Client: The target is 5-carboxymethyl-2-hydroxymuconate Delta-isomerase from Pseudomonas aeruginosa: MPHLVIEATANLRLETSPGELLEQANAALFASGQFGEADIKSRFVTLEAYRQGTAAVERAYLHACLSILDGRDAATRQALGESLCEVLAGAVAGGGEEGVQVSGGEEGVQV

The starting nanobody, numbered sequentially like the target, is: DVQLQASGGGSVQAGGSLRLSCVASQNGFFSRYVGWYRQVPGSQRERVALIFVELTYYAGSVEGRFTISRDNAKNSIYLQMNNLKPEDSAVYYCRAILRSSYWGQGTQVTVSS

The two are predicted to dock like this:
């Protein structure tokens, strides 16, 4: 029911293996109290073709998109997004956010 | 920034122990994502230990020798470092993520042969 996709540009260096990152992401979602443990499904995708902005600089990004059923309020959706952003920010190598954008979001999906 | 204060570094012989401390100036800084990182000159910082929610992770090079802990009553996290090796020599930084990343100023650890 909740589905999480984490996408990373191929040039991104991560401290955390994809498996550890998914484990941490699922733990954050479960800790929210919003989902049953077994219902949380996540996957990691490496982006081979990507672009951020229009400037002639090399950039990398890491993005989490959480798809959930409608019916949660804005504060709940924001808290979920913030928790996912914490997980992503912690995964970036060197602890550096320099030149790396981390973002997360959620979508309401009708079943 | 002066929001996180790291201390406890120093010089020690190989095989020795040190305990690093990091104190937050505000409550709640260590509630979710807390970690210790280290950096040698010319290299990127590497994560040494992490507590996230109820999960704890260690870099392979320090597993079994280092222990991260948290004391929310004292707004502090710790890194107990045992059986230190010369390759553990680095500046050690504490980190908290709470909407933003916050870093301590670093504390030098030097391990001699």
């Amino acid at each position: 029911m909740p589905h999480l996709v984490i996408e990373a540009t191929a040039n991104l260096r991560l401290e955390t293996s994809p498996g550890e990152l998914l484990e941490q992401a699922n733990a954050a979602l479960f800790a929210s109290g919003q989902f049953g443990e077994a219902d949380i499904k996540s996957r990691f995708v490496t982006l081979e073709a990507y672009r951020q902005g229009t400037a002639a600089v090399e950039r990398a990004y890491l993005h989490a998109c959480l798809s959930i059923l409608d019916g949660r309020d804005a504060a709940t959706r924001q808290a979920l997004g913030e928790s996912l952003c914490e997980v992503l920010a912690g995964a970036v190598a060197g602890g550096g956010e320099e030149g790396v954008q981390v973002s997360g979001g959620e979508e309401g999906v009708q079943v | 920034d002066v929001q996180l204060q790291a201390s406890g570094g120093g010089s020690v012989q190989a095989g020795g122990s040190l305990r690093l401390s990091c104190v937050a100036s505000q409550n709640g800084f260590f509630s979710r994502y807390v970690g210790w990182y280290r950096q040698v000159p010319g290299s990127q910082r590497e994560r040494v230990a992490l507590i996230f929610v109820e999960l704890t992770y260690y870099a392979g090079s320090v597993e079994g020798r280092f222990t991260i802990s948290r004391d929310n009553a004292k707004n502090s996290i710790y890194l107990q470092m045992n059986n230190l090796k010369p390759e553990d020599s680095a500046v050690y930084y504490c980190r908290a993520i709470l909407r933003s990343s916050y870093w301590g100023q670093g504390t030098q650890v030097t391990v001699s042969s």

Consultant: Every structure and binding change here is a computed prediction, not an observation.

Client: The first round mutates the binder from V to I at position 53 and S to R at position 100. Does it gain or lose affinity?

Consultant: It gains predicted affinity and becomes the working design. In CDR2, V53 only grazes target A31, while the longer I53 brushes A27, A28 and A31, a helical patch that plausibly suits a nonpolar side chain. R100 in CDR3, like the serine, makes no lasting contact. Other contacts shift too, so neither mutation gets sole credit.

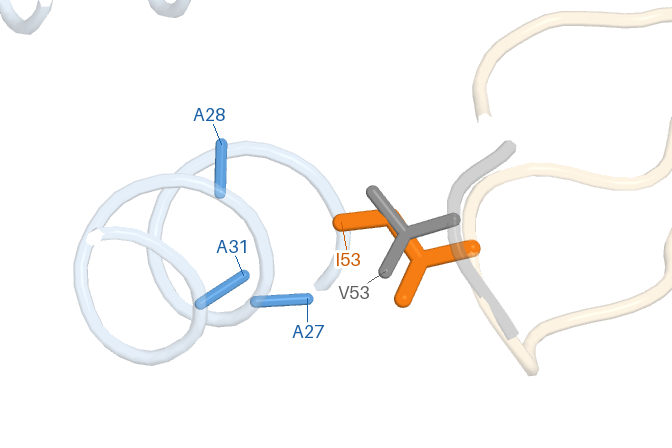
V to I at position 53 beside target A27, A28 and A31, with the old side chain gray, the new orange and target residues blue. In every panel, a dashed line is a polar contact in that particular model; a bond that most other predictions lack is treated as absent in the text.

Client: True or false: F to P at position 30 with L to R at position 98 strengthens binding.

Consultant: False; predicted binding is essentially unchanged, so neither is kept. Position 30 in CDR1 has no steady contact either way. In CDR3, L98 skims target E86, but R98 finds no stable partner despite its complementary charge.

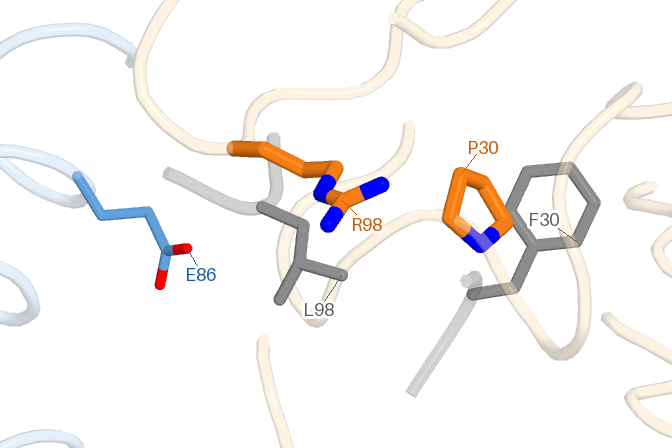
L to R at position 98 and F to P at position 30, with target E86.

Client: Do R to I at position 32 and L to V at position 50 make a weaker binder?

Consultant: Yes, far weaker by prediction, with no reliable docking, so the working design stands. R32 in CDR1 forms a salt bridge with target E86, which isoleucine cannot do. That is a plausible cause, though L50 in CDR2, lightly touching target Q24, also shrinks.

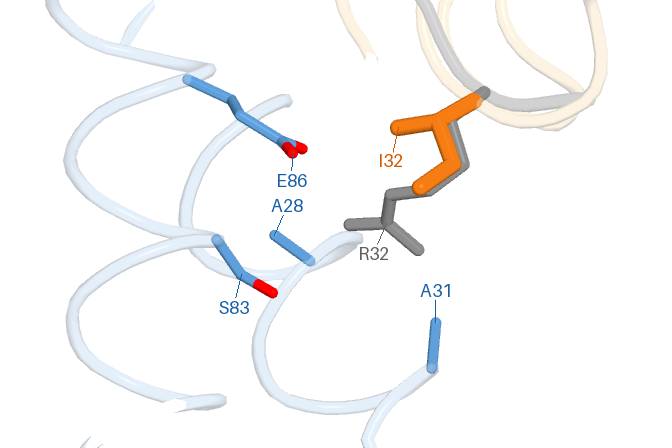
R to I at position 32, laid onto the earlier pose, with target A28, A31, S83 and E86.

Client: Should I expect a boost from L to G at position 50 and R to V at position 99?

Consultant: No, expect a steep decline, with no trustworthy pose; both are dropped. R99 in CDR3 has a backbone hydrogen bond with target E86, and L50 only grazes target Q24, so the contacts explain little. Glycine may leave a cavity that unsettles the binder.

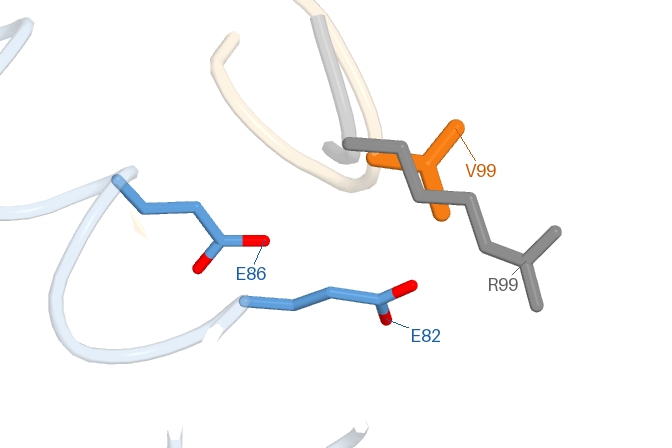
R to V at position 99, laid onto the earlier pose, with target E82 and E86.

Client: Do Y to F at position 57 and L to G at position 98 loosen the binder's hold?

Consultant: Yes, the predicted hold is greatly reduced and the placement uncertain, so we keep the working design. Y57 in CDR2 lies against target E20 and Q24 and hydrogen-bonds to E23. Phenylalanine lacks the hydroxyl for that bond, though glycine at 98 could also make CDR3 too flexible.

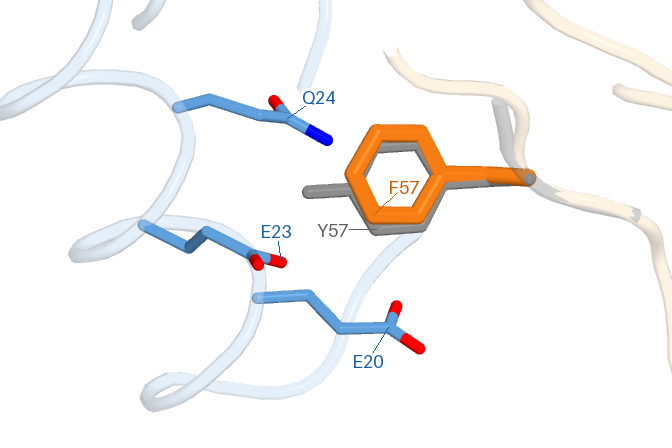
Y to F at position 57, laid onto the earlier pose, with target E20, E23 and Q24.

Client: Would R to H at position 32, Y to I at position 33 and Y to F at position 57 make the binder better?

Consultant: Probably not; it looks far worse, lacks a credible pose and is discarded. Three polar links are at stake: R32 to target E86, Y57 to target E23, and Y33 in CDR1 to the backbone of target G90, against which it also rests. Their separate costs are unknown.

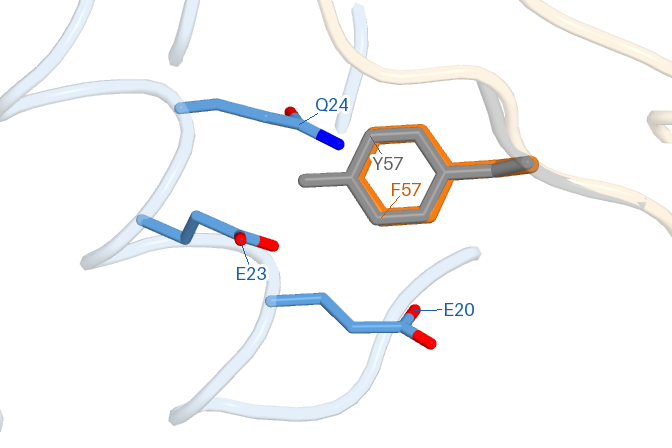
Y to F at position 57, laid onto the earlier pose, with target E20, E23 and Q24.

Client: Is affinity gained or lost with S to L at position 31, I to V at position 97 and L to R at position 98?

Consultant: Predicted affinity is gained, and all three enter the working design. In CDR3, V97 keeps isoleucine's packing against target E86 and A89 and adds G90, so the smaller side chain may sit more snugly on that helix. R98 only brushes target C85 and E86, and position 31 stays out of steady contact. Binder R32 also regains a hydrogen bond to target S83, and framework Y37 forms one to target E15. The credit belongs to the set.

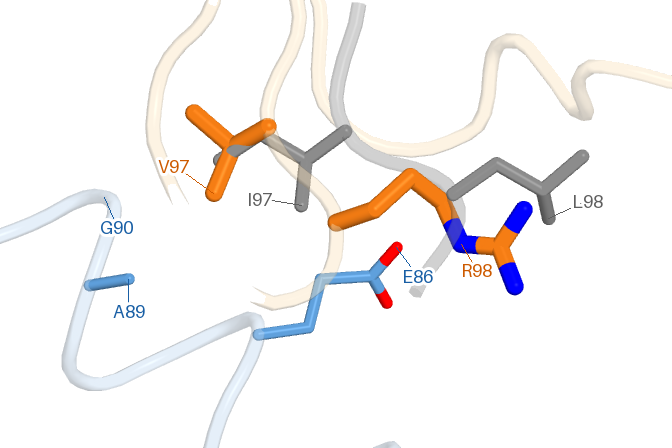
I to V at position 97 and L to R at position 98, with target E86, A89 and G90.

Client: True or false: F to P at position 30 with R to N at position 99 improves binding.

Consultant: False; modelled binding stays about level, and the working design is retained. R99 now has a salt bridge with target E82, whereas N99 merely grazes target A89. Position 30 still has no steady partner, so that bridge seems dispensable.

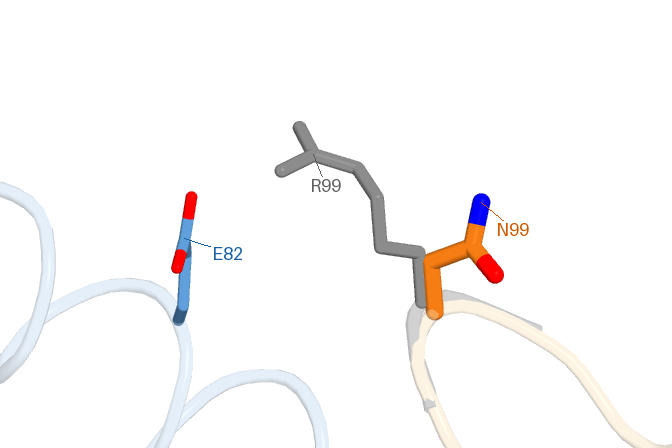
R to N at position 99, with target E82.

Client: Is the binder weaker with R to P at position 32, F to S at position 52 and Y to L at position 57?

Consultant: Yes, much weaker in prediction, with no dependable pose, so none is adopted. F52 in CDR2 spans two target helices, touching Q24, A28, E86 and V87, and serine is too small to do that. Proline and leucine also cannot supply the side-chain bonds to target S83, E86 and E23.

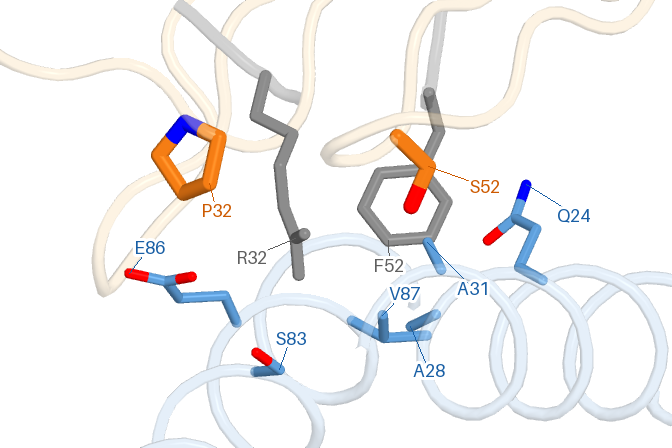
F to S at position 52 and R to P at position 32, laid onto the earlier pose, with target Q24, A28, A31, S83, E86 and V87.

Client: Should I expect I to L at position 53 and T to I at position 56 to boost binding?

Consultant: No, expect little change, so neither is carried forward. I53 packs against target A28 and A31, while L53 shifts to A27; the alanine patch appears to accept either shape. Position 56, also in CDR2, has no lasting contact before or after.

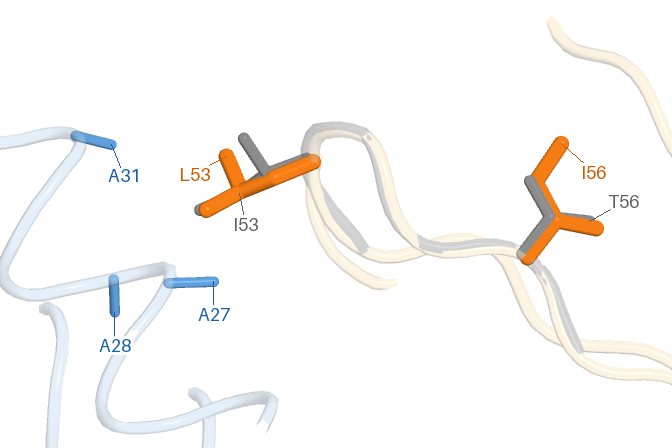
I to L at position 53 and T to I at position 56, with target A27, A28 and A31.

Client: Is the hold reduced by F to H at position 52, E to L at position 54 and Y to A at position 57?

Consultant: Yes, the predicted hold drops sharply, and the working design stays. H52 retains only target Q24, no longer spanning the helices. A57 just grazes target E20 and loses the bond to E23, while L54 gives up a faint touch on target A27. Losing so much aromatic packing probably outweighs binder Y33's new contacts with target Q24.

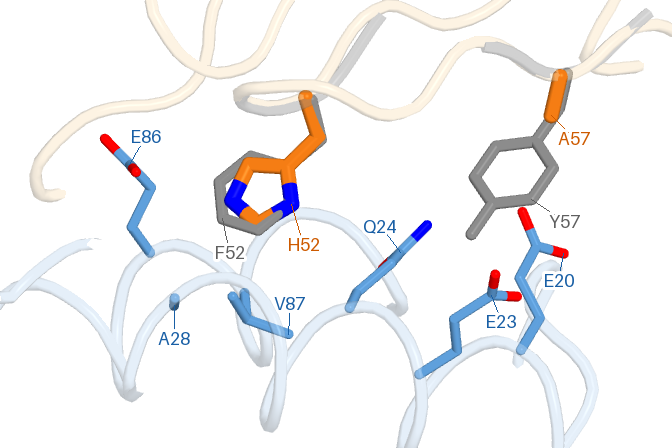
F to H at position 52 and Y to A at position 57, with target E20, E23, Q24, A28, E86 and V87.

Client: Would E to Y at position 54, L to K at position 55 and R to Y at position 99 improve the binder?

Consultant: Probably not; it looks much worse and is set aside. L55 in CDR2 covers target E23, Q24 and A27. K55 trades that for a salt bridge with E23, while binder Y57 loses its bond to E23 and its packing on Q24, so lysine may compete with its neighbor. Y54 makes no steady contact, and Y99 rests against target E82 without the former salt bridge.

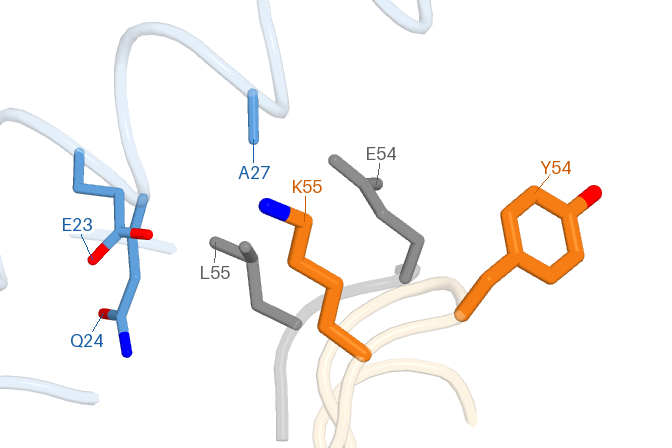
L to K at position 55 and E to Y at position 54, with target E23, Q24 and A27.

Client: Does affinity rise or fall with Y to F at position 33, F to Y at position 52 and L to Q at position 55?

Consultant: Predicted affinity falls a long way and the pose becomes unreliable, so none is kept. F33 lacks the hydroxyl to bond with target G90's backbone, Y52 may crowd a hydroxyl between the helices, and Q55 puts a polar group over target A27. Any could be responsible.

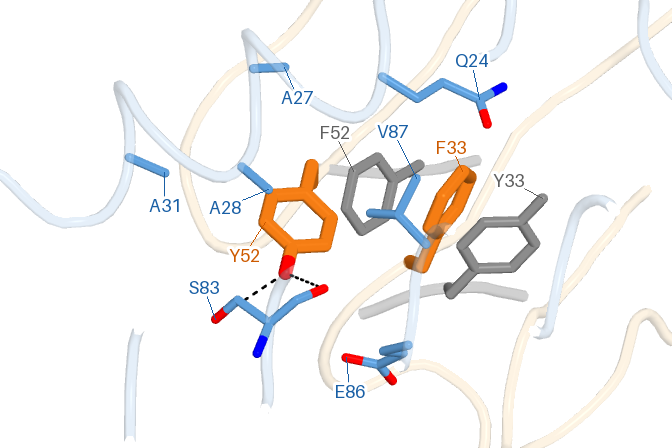
F to Y at position 52 and Y to F at position 33, laid onto the earlier pose, with target Q24, A27, A28, A31, S83, E86 and V87.

Client: True or false: R to K at position 32 with L to V at position 55 strengthens binding.

Consultant: False; computed binding is far weaker, and the working design remains. K32 keeps the charge but only skims target S83 and E86, losing the hydrogen bond and salt bridge. V55 loses steady contact with target E23, Q24 and A27. Both replacements are shorter, which suggests that reach matters.

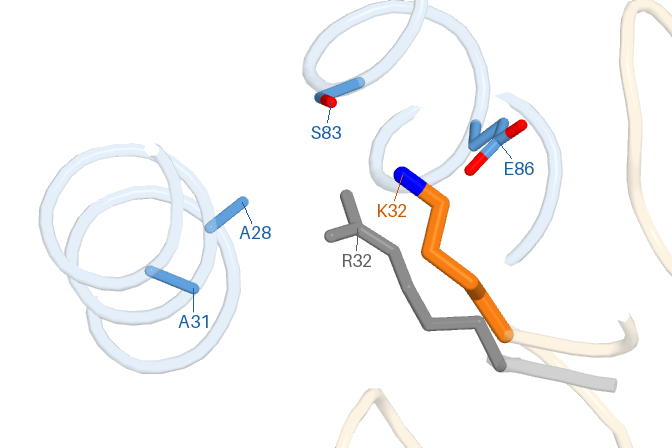
R to K at position 32, with target A28, A31, S83 and E86.

Client: Do L to F at position 50 and R to I at position 95 weaken the binder?

Consultant: Yes, severely by prediction, leaving no convincing pose; both are rejected. R95 in CDR3 forms salt bridges with target E15 and E97 and hydrogen-bonds to the backbone of target A89, G90 and V92. Isoleucine's side chain can do none of this. Phenylalanine also adds bulk where L50 just brushes target E20 and Q24.

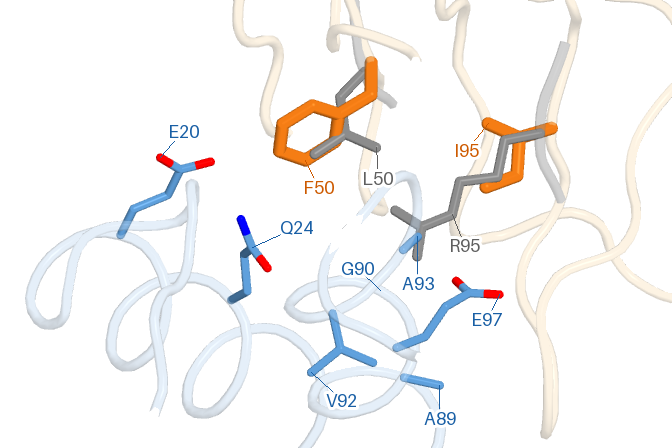
R to I at position 95 and L to F at position 50, laid onto the earlier pose, with target E20, Q24, A89, G90, V92, A93 and E97.

Client: Should I expect a boost from L to F at position 50 and R to K at position 99?

Consultant: No, expect a large decline, again without a settled pose, so the working design stands. R99's bridge to target E82 seemed dispensable earlier, so suspicion falls on F50, perhaps through crowding near target E20 and Q24. That also clouds how much of the previous loss came from replacing R95.

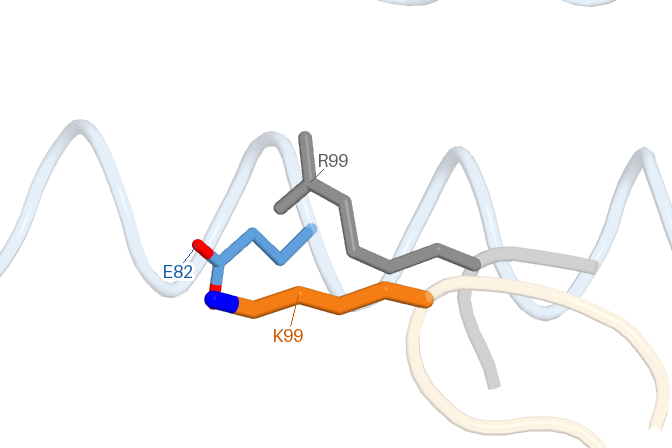
R to K at position 99, laid onto the earlier pose, with target E82.

Client: Do V to M at position 34 and R to N at position 99 reduce the hold?

Consultant: No, the predicted hold becomes firmer, and both join the working design. The contacts don't explain it: N99 swaps the bridge to target E82 for a faint touch on A89, and position 34 in CDR1 has no steady contact either way. Since N99 brought no gain alongside P30, M34 may help from within the binder, but it is never tested alone.

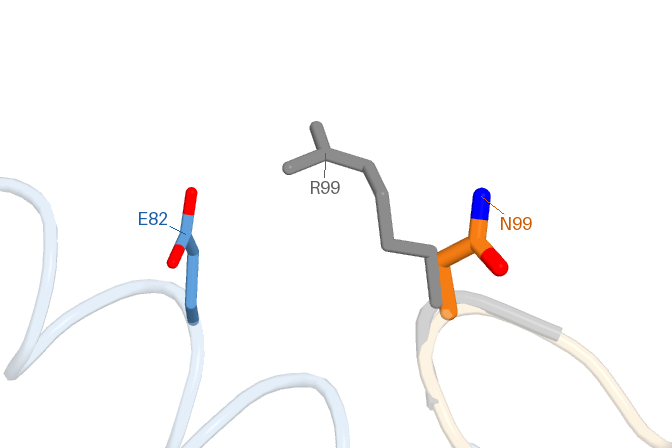
R to N at position 99, with target E82.

Client: Would Y to R at position 33 and N to L at position 99 make the binder better?

Consultant: Probably not; it looks worse, and neither is adopted. R33 keeps both contacts with target G90 and adds a hydrogen bond to Q24, but loses tyrosine's packing against E86. Binder R95 also stops packing against target G90, and L99 only skims target E82, C85, E86 and A89. The flat ring may fit this helix better.

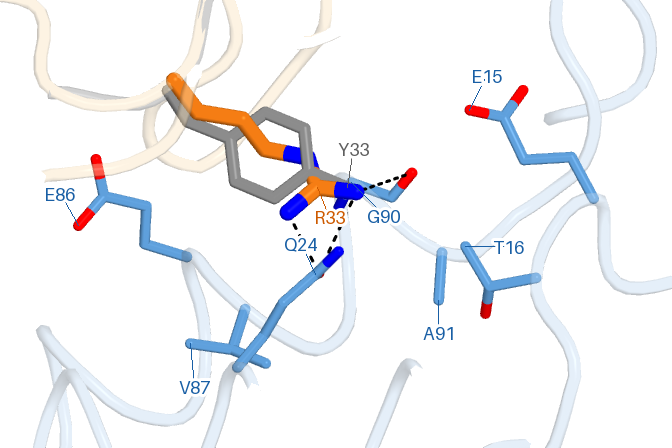
Y to R at position 33, with target E15, T16, Q24, E86, V87, G90 and A91.

Client: Which design is best overall?

Consultant: The working design, carrying L31, M34, I53, V97, R98, N99 and R100. It is predicted to bind far better than the start, with a confidently modelled interface: DVQLQASGGGSVQAGGSLRLSCVASQNGFFLRYMGWYRQVPGSQRERVALIFIELTYYAGSVEGRFTISRDNAKNSIYLQMNNLKPEDSAVYYCRAVRNRSYWGQGTQVTVSS

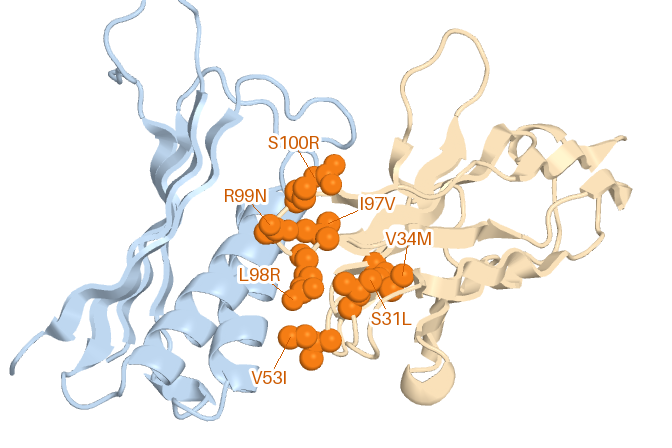
The whole final complex, target pale blue and binder pale orange, with side chains that differ from the start as orange spheres.

Client: What does this target want from a binder?

Consultant: The predictions favor nonpolar packing across two helices, bordered by partners for the target's glutamates. On the binder, that means F52 between the helices, L55 and isoleucine or leucine at 53 over target A27, and compact V97 against target A89 and G90. They favor tyrosines at 33 and 57, which both pack and hydrogen-bond, and arginines at 32, facing target S83 and E86, and at 95, facing target E15, E97 and nearby backbone. Binder Y37, R47 and S101 add links to target E15, E20 and E97, respectively.

Binder positions 30, 56 and 99 look more tolerant. The predictions discourage resizing L50, shortening R32 or L55, making 52 or 55 polar, and removing those tyrosine hydroxyls, although each warning rests on mutations made in combination.